# Substitutions in an antibody Fv directed at an Asgard protein

The target is a PEP-utilising enzyme mobile domain-containing protein from the Asgard group.

Target sequence: MFITIGIQMKKLGKGLSCASDKEVIGELVFIKTVQDVIALFDNAKGRICAVEDAGTTTLGPILQDLSGVICTTGGSGSHLAIVSREYDLPCIMALDMKPKKLKSLDGKNVKIVTKDDNLGILYLVDD

Starting Fv, numbered sequentially along each chain: VH: QVQLVQSGAEVKKPGASVKVSCKASGYIAPHVVYHWVRQAPGQGLEWMGYIIPEYGKIKYNEKFKGKATMTSDTSASTAYMELSSLRSDDTAVYYCARSNVFNLAMPYWGQGTTVTVSS VL: DIVMTQSPSTLSASVGDRVTITCKASQSVFKKLAWYQQKPGKAPKLLISDASTLQSGVPSRFSGSGSGTEFTLTISSLQPDDFATYFCQQYYPRGSTFGQGTKLEIK

A model of the two together, with the target as the first chain:
């Protein structure tokens, strides 16, 4: 008798989408400093980067390699959101999550789901 | 305000090595990137790679992997590039140039170091 | 691996002429493109970064435009000091490639 076990995905939060109808999975990397960005210069492909500040774009050097971006501040008019749309990069702005919780997700596999132009949802993906 | 001063011209025999230095003076900024660019006689510019001394990051143009070795001495504000196993077609002017990690266009250039490889 | 192709390779022009030099990328580099001027025996001089941002101290007769795969450098009214070789550079995402150069000569 087969028992099929599906992957469980826990909703972690929601925010403002920068794109519509996108789904991406990637390992979350929490970014606070320029050093964190430079550490990814050879290892940015497939990553989802999480930042606290949408007004400065320290991610610029690696942005096109990423699978997605997450920010706990800002909105659709923020610099990070504008540049992410230019690269057709899934992003969530103003994620309803405290920065400490977001930092605790560093190294975890997460999923971004963007529905229409307004809604972005973040999920934790089982290992 | 920023000056890059390179070491002097070198004449080498095939098979030798050479180490070119690039000393920065003036304003010291964080997150600097040192690039090396070569120009063979009568030819265009070839990007060889960069080093980011603050973070120990190096990126080589694949063409120069195994030929060039980039290092730095942050306390002396000096970047180095060593060329090994020199051949006559390594004869060129070697420039250092400086950018930052956010914009890899190069506003600051050294005067160039002529390396001549002949028997 | 991104190839940058400049055209023309050589351009003859007179003082006062409007000059346009093009650079074509083998794949999109977005706006990560710079233009340089080089005179014989001298290091290159940065003119424009990010496709269109004029470097401080560069005369306003120089302008750049384009994005993606096709870029232009324009000199609106050529001056004697502008006869030189011009190079484009892509820097996307973190490596660089130069175009082969365009030599601008007196007609």
């Amino acid at each position: 008798m087969f028992i099929t076990i599906g992957i469980q995905m826990k909703k972690l939060g929601k925010g403002l989408s920068c794109a519509s109808d996108k789904e991406v999975i990637g390992e979350l990397v929490f970014i606070k400093t320029v050093q964190d960005v430079i550490a990814l210069f050879d290892n940015a492909k497939g990553r989802i980067c999480a930042v606290e500040d949408a007004g400065t774009t320290t991610l610029g050097p690696i942005l096109q390699d990423l699978s997605g971006v997450i920010c706990t501040t800002g909105g659709s008019g923020s610099h990070l959101a504008i540049v992410s749309r230019e690269y057709d990069l899934p992003c969530i702005m103003a994620l309803d999550m405290k920065p400490k919780k977001l930092k605790s997700l560093d190294g975890k596999n997460v999923k971004i789901v963007t529905k229409d132009d307004n809604l972005g949802i973040l999920y934790l993906v089982d290992d | 305000q920023v000056q890059l001063v390179q070491s002097g011209a070198e004449v080498k025999k095939p098979g030798a090595s050479v180490k070119v230095s690039c000393k920065a003076s003036g304003y010291i900024a964080p997150h600097v990137v040192y690039h090396w660019v070569r120009q063979a006689p009568g030819q265009g510019l070839e990007w060889m790679g960069y080093i980011i001394p603050e973070y120990g990051k190096i990126k080589y143009n694949e063409k120069f992997k195994g030929k060039a070795t980039m290092t730095s001495d942050t306390s002396a504000s000096t970047a180095y590039m060593e060329l090994s196993s020199l051949r006559s077609d390594d004869t060129a002017v070697y420039y250092c140039a400086r950018s930052n990690v956010f914009n890899l266009a190069m506003p600051y250039w050294g005067q160039g170091t002529t390396v001549t490889v002949s028997s | 691996d991104i190839v940058m192709t400049q055209s023309p390779s050589t351009l003859s022009a007179s003082v006062g002429d409007r000059v346009t030099i093009t650079c074509k990328a083998s794949q999109s580099v977005f706006k990560k493109l710079a233009w340089y001027q080089q005179k014989p025996g001298k290091a290159p001089k940065l003119l424009i970064s990010d496709a269109s941002t004029l470097q401080s101290g560069v005369p306003s007769r120089f302008s750049g435009s384009g994005s993606g795969t096709e870029f232009t450098l324009t000199i609106s009214s050529l001056q004697p000091d502008d006869f030189a070789t011009y190079f484009c550079q892509q820097y996307y995402p973190r490596g660089s490639t130069f175009g082969q150069g365009t030599k601008l000569e007196i007609k």

All structures here are computed, so every effect on binding is a prediction rather than a measurement.

## VH Leu57, VL Tyr30 and VL Ile94

Leucine in place of VH Lys57, tyrosine in place of VL Phe30 and isoleucine in place of VL Arg94 give a large predicted loss. In the starting design, VH Lys57 and VL Arg94 form salt bridges with target Asp42 and Asp65 respectively, while VL Phe30 rests against target Tyr87. The candidate cannot be placed reliably. Removing both positive charges is a plausible cause, although no substitution is isolated.

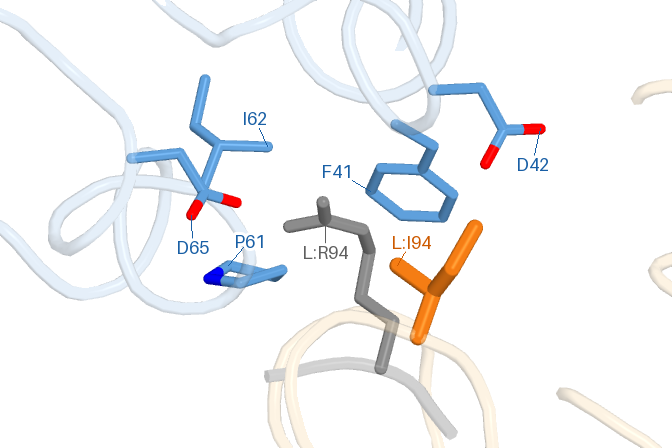
Isoleucine (orange) in place of VL Arg94 (gray), with target Phe41, Pro61 and Asp65 (blue). In every panel, a dashed line is a polar contact in that particular model; some don't hold up in repeat predictions, and the text doesn't count them.

## VH Ile101

With isoleucine in place of VH Val101, the modelled interaction gets stronger. This CDR-H3 position keeps its contact with target Ile38 and now reaches target Pro61, suggesting that the extra carbon covers more hydrophobic surface. Elsewhere, VH Lys57 gains contact with target Phe41, and VH Phe102 leaves target Val34. The candidate becomes the current lead.

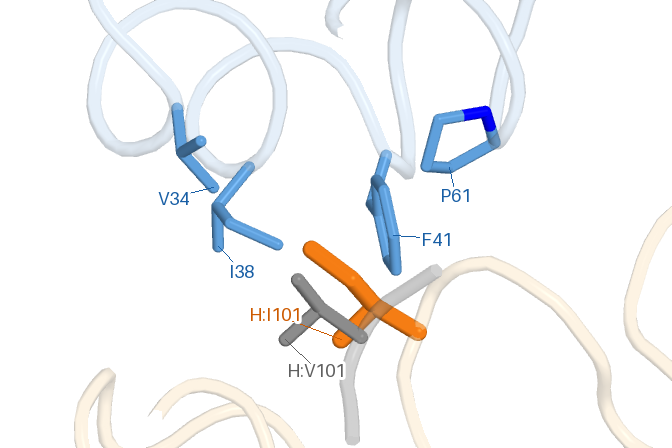
Isoleucine in place of VH Val101, with target Val34, Ile38, Phe41 and Pro61.

## VH Arg50, VH His102 and VL Arg93

The modelled interface deteriorates with arginine in place of both VH Tyr50 and VL Pro93 and histidine in place of VH Phe102. VH Arg50 lies against target Phe41, which the tyrosine only grazes, and pairs with target Asp42, but VH Lys57 loses both interactions. VH His102 preserves contact with target Pro61.

In CDR-L3, VL Arg93 gives up proline's backbone hydrogen bond to target Gln64 and its packing against target Gln64 and Asp65, and sits near target Lys45. Charge repulsion and lost contacts may both contribute.

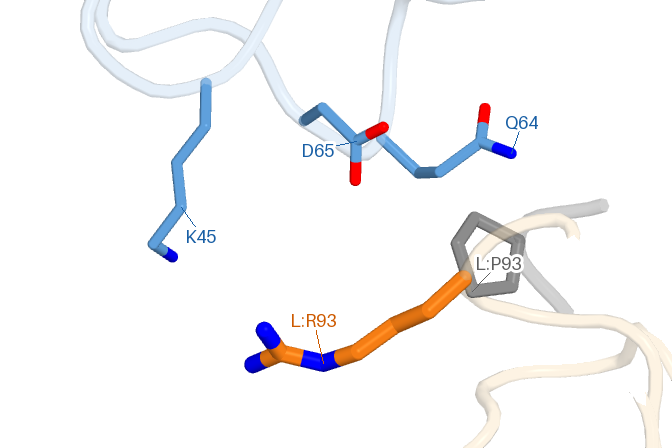
Arginine in place of VL Pro93, with target Lys45, Gln64 and Asp65.

## VH Trp57

Tryptophan in place of VH Lys57, in CDR-H2, weakens the modelled interaction. The ring covers target Ile38, Phe41 and Asp42, but the salt bridge disappears, as does the contact between VL Pro93 and target Asp65. Aromatic bulk appears not to compensate for the missing charge pair.

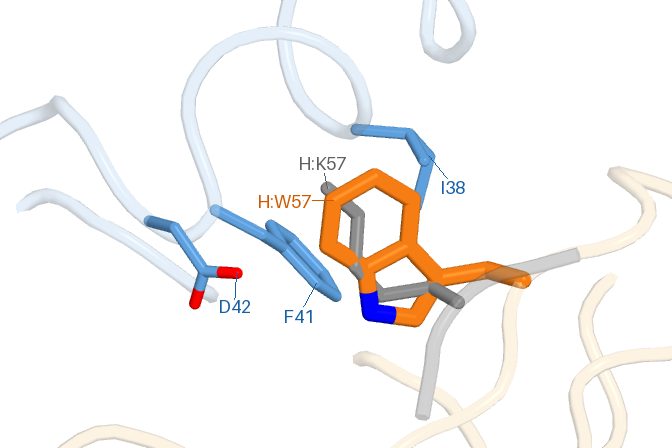
Tryptophan in place of VH Lys57, with target Ile38, Phe41 and Asp42.

## VH Arg55, VL Leu30 and VL Phe92

A large predicted loss follows from arginine in place of VH Tyr55, leucine in place of VL Phe30 and phenylalanine in place of VL Tyr92. In the current lead, VH Tyr55 spans target Val34, Gln35 and Ile38, while VL Phe30 and VL Tyr92 meet target Tyr87 and Gln64. Arginine may suit the largely nonpolar helical patch poorly, but without a dependable model of the complex the cause remains open.

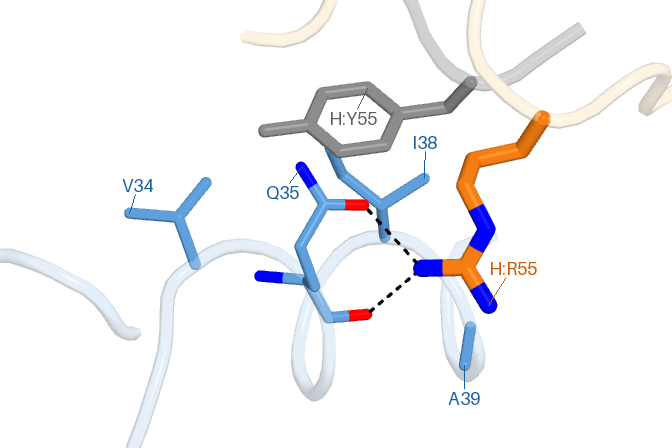
Arginine in place of VH Tyr55, with target Val34, Gln35 and Ile38.

## VH Tyr52, VL Tyr30 and VL Ile94

Tyrosine in place of both VH Ile52 and VL Phe30, with isoleucine in place of VL Arg94, makes the modelled interaction much weaker. No convincing binding geometry emerges. In the current lead, VH Ile52 touches target Phe41, and VL Arg94 supplements its salt bridge with hydrogen bonds to the backbone of target Phe41 and Pro61. An isoleucine side chain can supply none of these polar bonds. Both VL substitutions also occur in the first candidate, which casts suspicion on the pair without separating them.

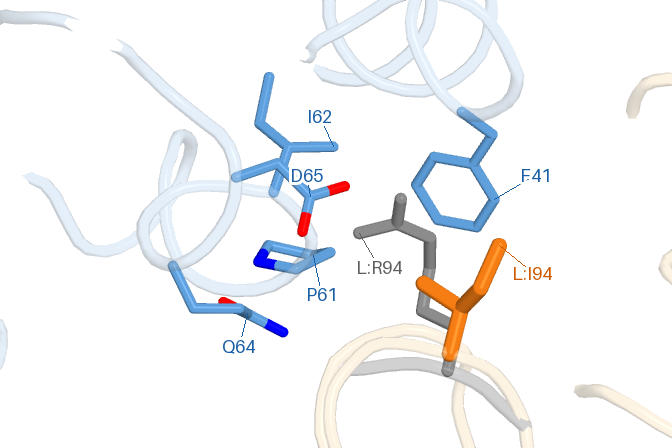
Isoleucine in place of VL Arg94, overlaid on the earlier design's pose, with target Phe41, Pro61 and Asp65.

## VH Phe31, Leu55 and His57

With phenylalanine in place of VH His31, leucine in place of VH Tyr55 and histidine in place of VH Lys57, the modelled interface deteriorates sharply. The original residues line the target from Val34, where VH His31 sits, to Asp42. The new contacts are uncertain, but histidine, mostly uncharged at neutral pH, is unlikely to maintain lysine's salt bridge.

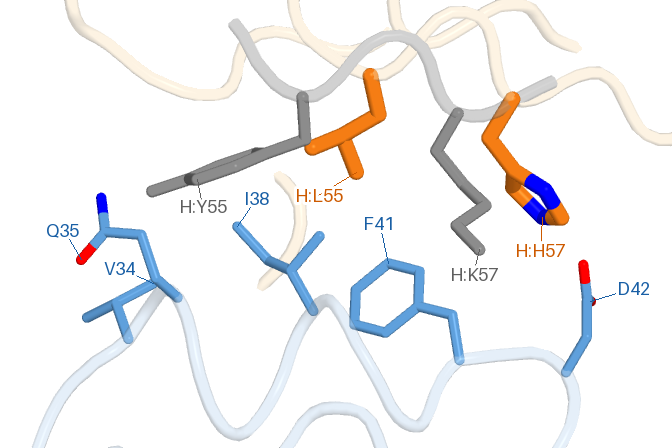
Histidine in place of VH Lys57 and leucine in place of VH Tyr55, with target Val34, Ile38 and Asp42.

## VH Thr30, Arg57 and Val101

Threonine in place of VH Pro30, arginine in place of VH Lys57 and valine in place of VH Ile101 produce a large predicted loss, leaving no trustworthy pose. The contacts do not explain its size: VH Pro30 has no stable target partner, arginine retains the charge, and valine restores the starting residue. Altered CDR-H1 shape or arginine's different geometry might be responsible.

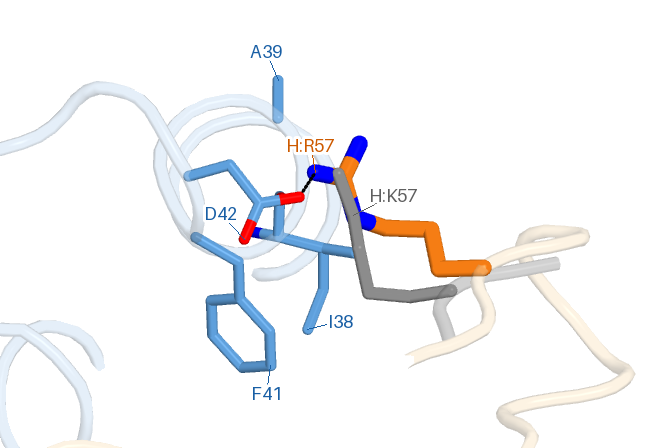
Arginine in place of VH Lys57, with target Ile38, Phe41 and Asp42.

## VH Leu55, VH Met102 and VL Ser30

The modelled interaction gets far weaker with leucine in place of VH Tyr55, methionine in place of VH Phe102 and serine in place of VL Phe30. These remove the rings lying against the target's Val34–Ile38 patch, Pro61 and Tyr87 respectively. The candidate's placement is unresolved, but losing three broad, rigid surfaces probably reduces packing.

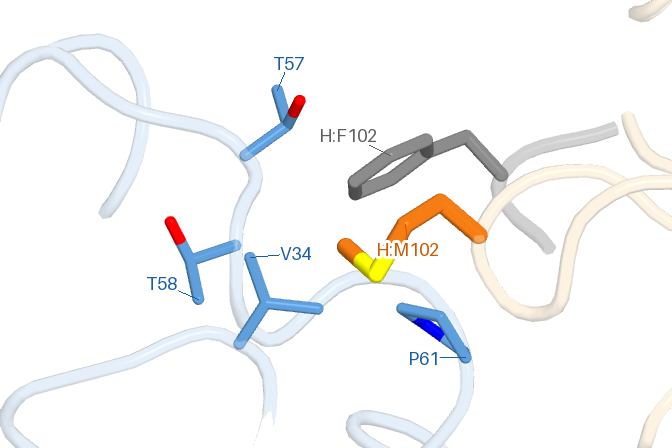
Methionine in place of VH Phe102, with target Val34, Thr58 and Pro61.

## VH Leu50, Trp52 and Gly57

Leucine in place of VH Tyr50, tryptophan in place of VH Ile52 and glycine in place of VH Lys57 bring a severe predicted loss. All three original CDR-H2 residues border target Phe41. Tryptophan may crowd that ring, and glycine cannot pair with target Asp42, though the modelled complex is too uncertain to show either effect.

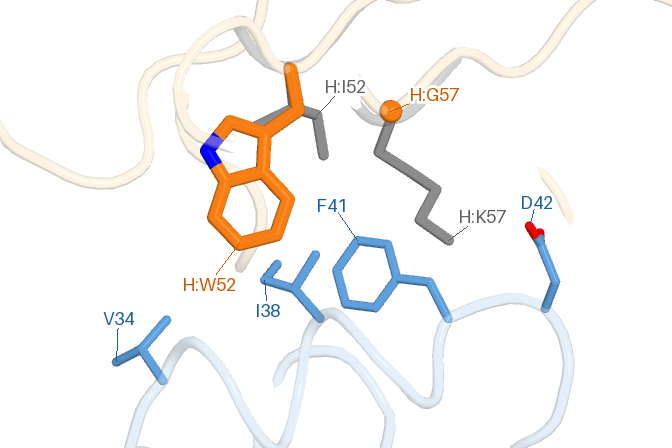
Tryptophan in place of VH Ile52 and glycine in place of VH Lys57, overlaid on the earlier design's pose, with target Phe41 and Asp42.

## VH Phe104

Phenylalanine in place of VH Leu104 improves the modelled interface. The leucine, in CDR-H3, has no consistent target contact, and the new ring only brushes target Phe41. Meanwhile, VH Lys59 gains a salt bridge with target Asp42, and VH Lys57 loses contact with target Phe41. The benefit may therefore be partly indirect. This candidate is carried forward as the current lead.

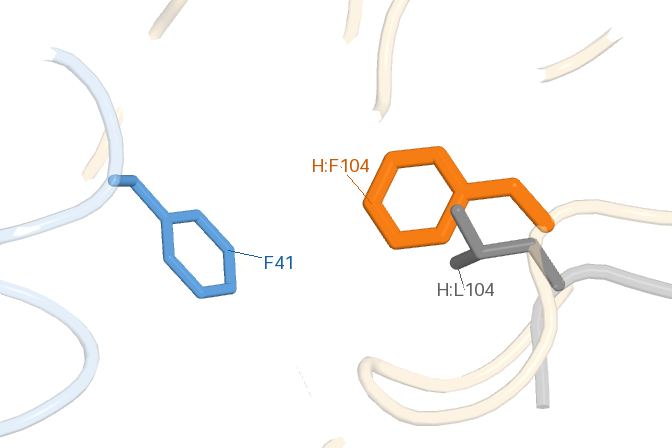
Phenylalanine in place of VH Leu104, with target Phe41.

## VL Val33

Valine in place of VL Leu33 leaves the modelled interaction essentially unchanged. Neither side chain at this CDR-L1 position makes lasting contact with the target, and the current lead keeps leucine.

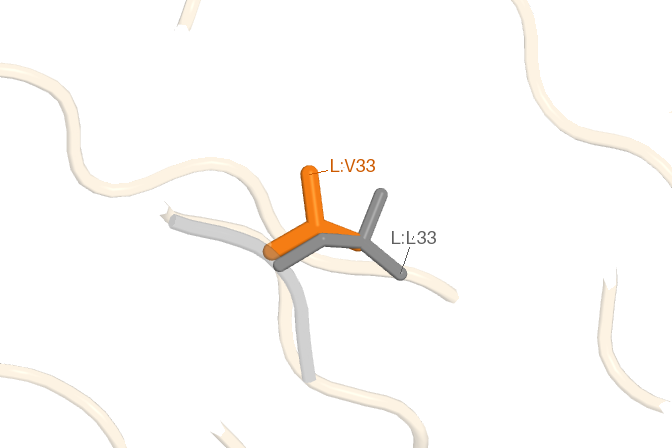
Valine in place of VL Leu33, with no target residue near enough to draw.

## VH Val101, VH His103 and VL Ser92

Valine in place of VH Ile101, histidine in place of VH Asn103 and serine in place of VL Tyr92 yield a predicted gain. Their own contacts do not account for it: valine keeps target Ile38 but loses target Pro61, VH position 103 still has no steady partner, and serine retains little of tyrosine's contact with target Gln64.

Nearby, VH Phe102 shifts from target Pro61 to target Val34 and Thr58, and VH Phe104 settles against target Phe41. This repacking may outweigh two further losses, VL Pro93's contact with target Asp65 and VL Arg94's hydrogen bond to the target Phe41 backbone. All three substitutions enter the current lead.

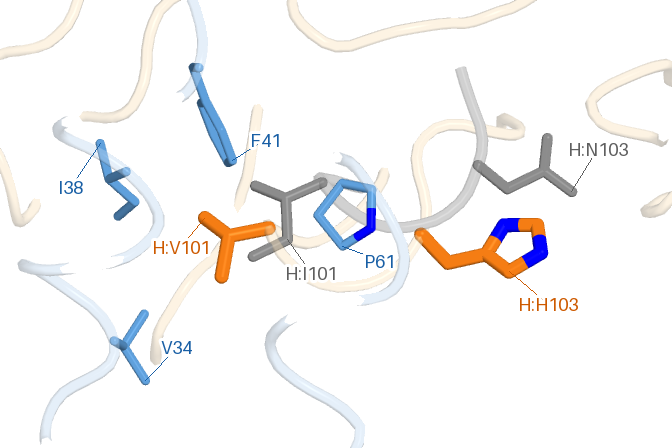
Valine in place of VH Ile101 and histidine in place of VH Asn103, with target Val34, Ile38, Phe41 and Pro61.

## VH Ile31, VH Trp104 and VL Tyr32

With isoleucine in place of VH His31, tryptophan in place of VH Phe104 and tyrosine in place of VL Lys32, the modelled interface deteriorates greatly. Isoleucine still meets target Val34, and tryptophan still covers target Phe41 and Pro61. Tyrosine keeps lysine's hydrogen bond to the target Gly60 backbone and its contact with target Gln64, but loses target Tyr87, while VL Arg94 adds packing against target Asp65. Such small differences leave the size of the loss unexplained.

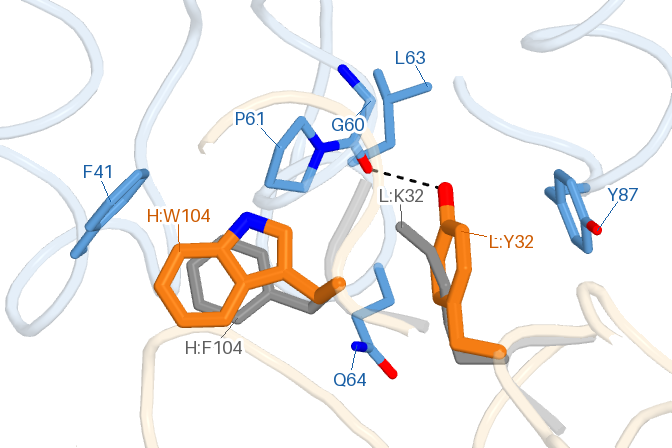
Tyrosine in place of VL Lys32 and tryptophan in place of VH Phe104, with target Phe41, Gly60, Pro61, Gln64 and Tyr87.

## The final design and what the predictions favor

The best design differs from the start by VH His103, VH Phe104 and VL Ser92, and its modelled interaction is much stronger.

Final sequence: VH: QVQLVQSGAEVKKPGASVKVSCKASGYIAPHVVYHWVRQAPGQGLEWMGYIIPEYGKIKYNEKFKGKATMTSDTSASTAYMELSSLRSDDTAVYYCARSNVFHFAMPYWGQGTTVTVSS VL: DIVMTQSPSTLSASVGDRVTITCKASQSVFKKLAWYQQKPGKAPKLLISDASTLQSGVPSRFSGSGSGTEFTLTISSLQPDDFATYFCQQYSPRGSTFGQGTKLEIK

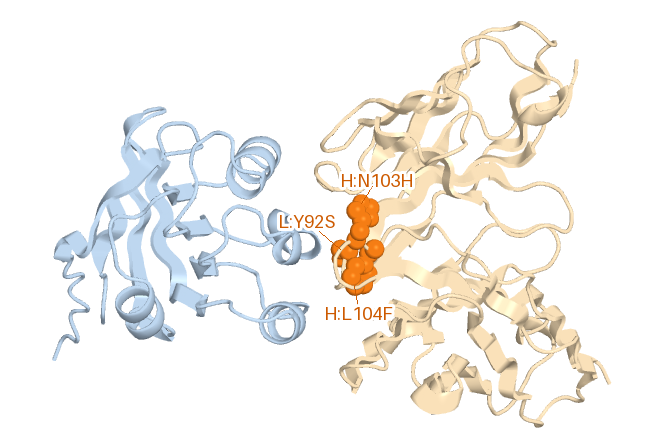
The final complex, with the target pale blue, the binder pale orange and side chains that differ from the start as orange spheres.

The predictions favor hydrophobic coverage of the target's helices. In the confidently modelled final interface, aromatic VH His31, Tyr55 and Phe102 surround target Val34. Aliphatic VH Val101 and Ile52 meet target Ile38 and Phe41 respectively, although isoleucine at VH position 101 is preferred in the starting context. VH Phe104 and VL Pro93 cover target Phe41 and Pro61, while VL Phe30 and Lys32 engage target Gln64 and Tyr87.

They also favor positive charges opposite the acidic residues: VH Lys57 and Lys59 at target Asp42, and VL Arg94 at target Asp65. The clearest change to avoid is exchanging VH Lys57 for neutral bulk. Combined substitutions argue more tentatively against removing VL Arg94, replacing the rings of VH Tyr55, VH Phe102 or VL Phe30, or placing positive charge beside target Lys45.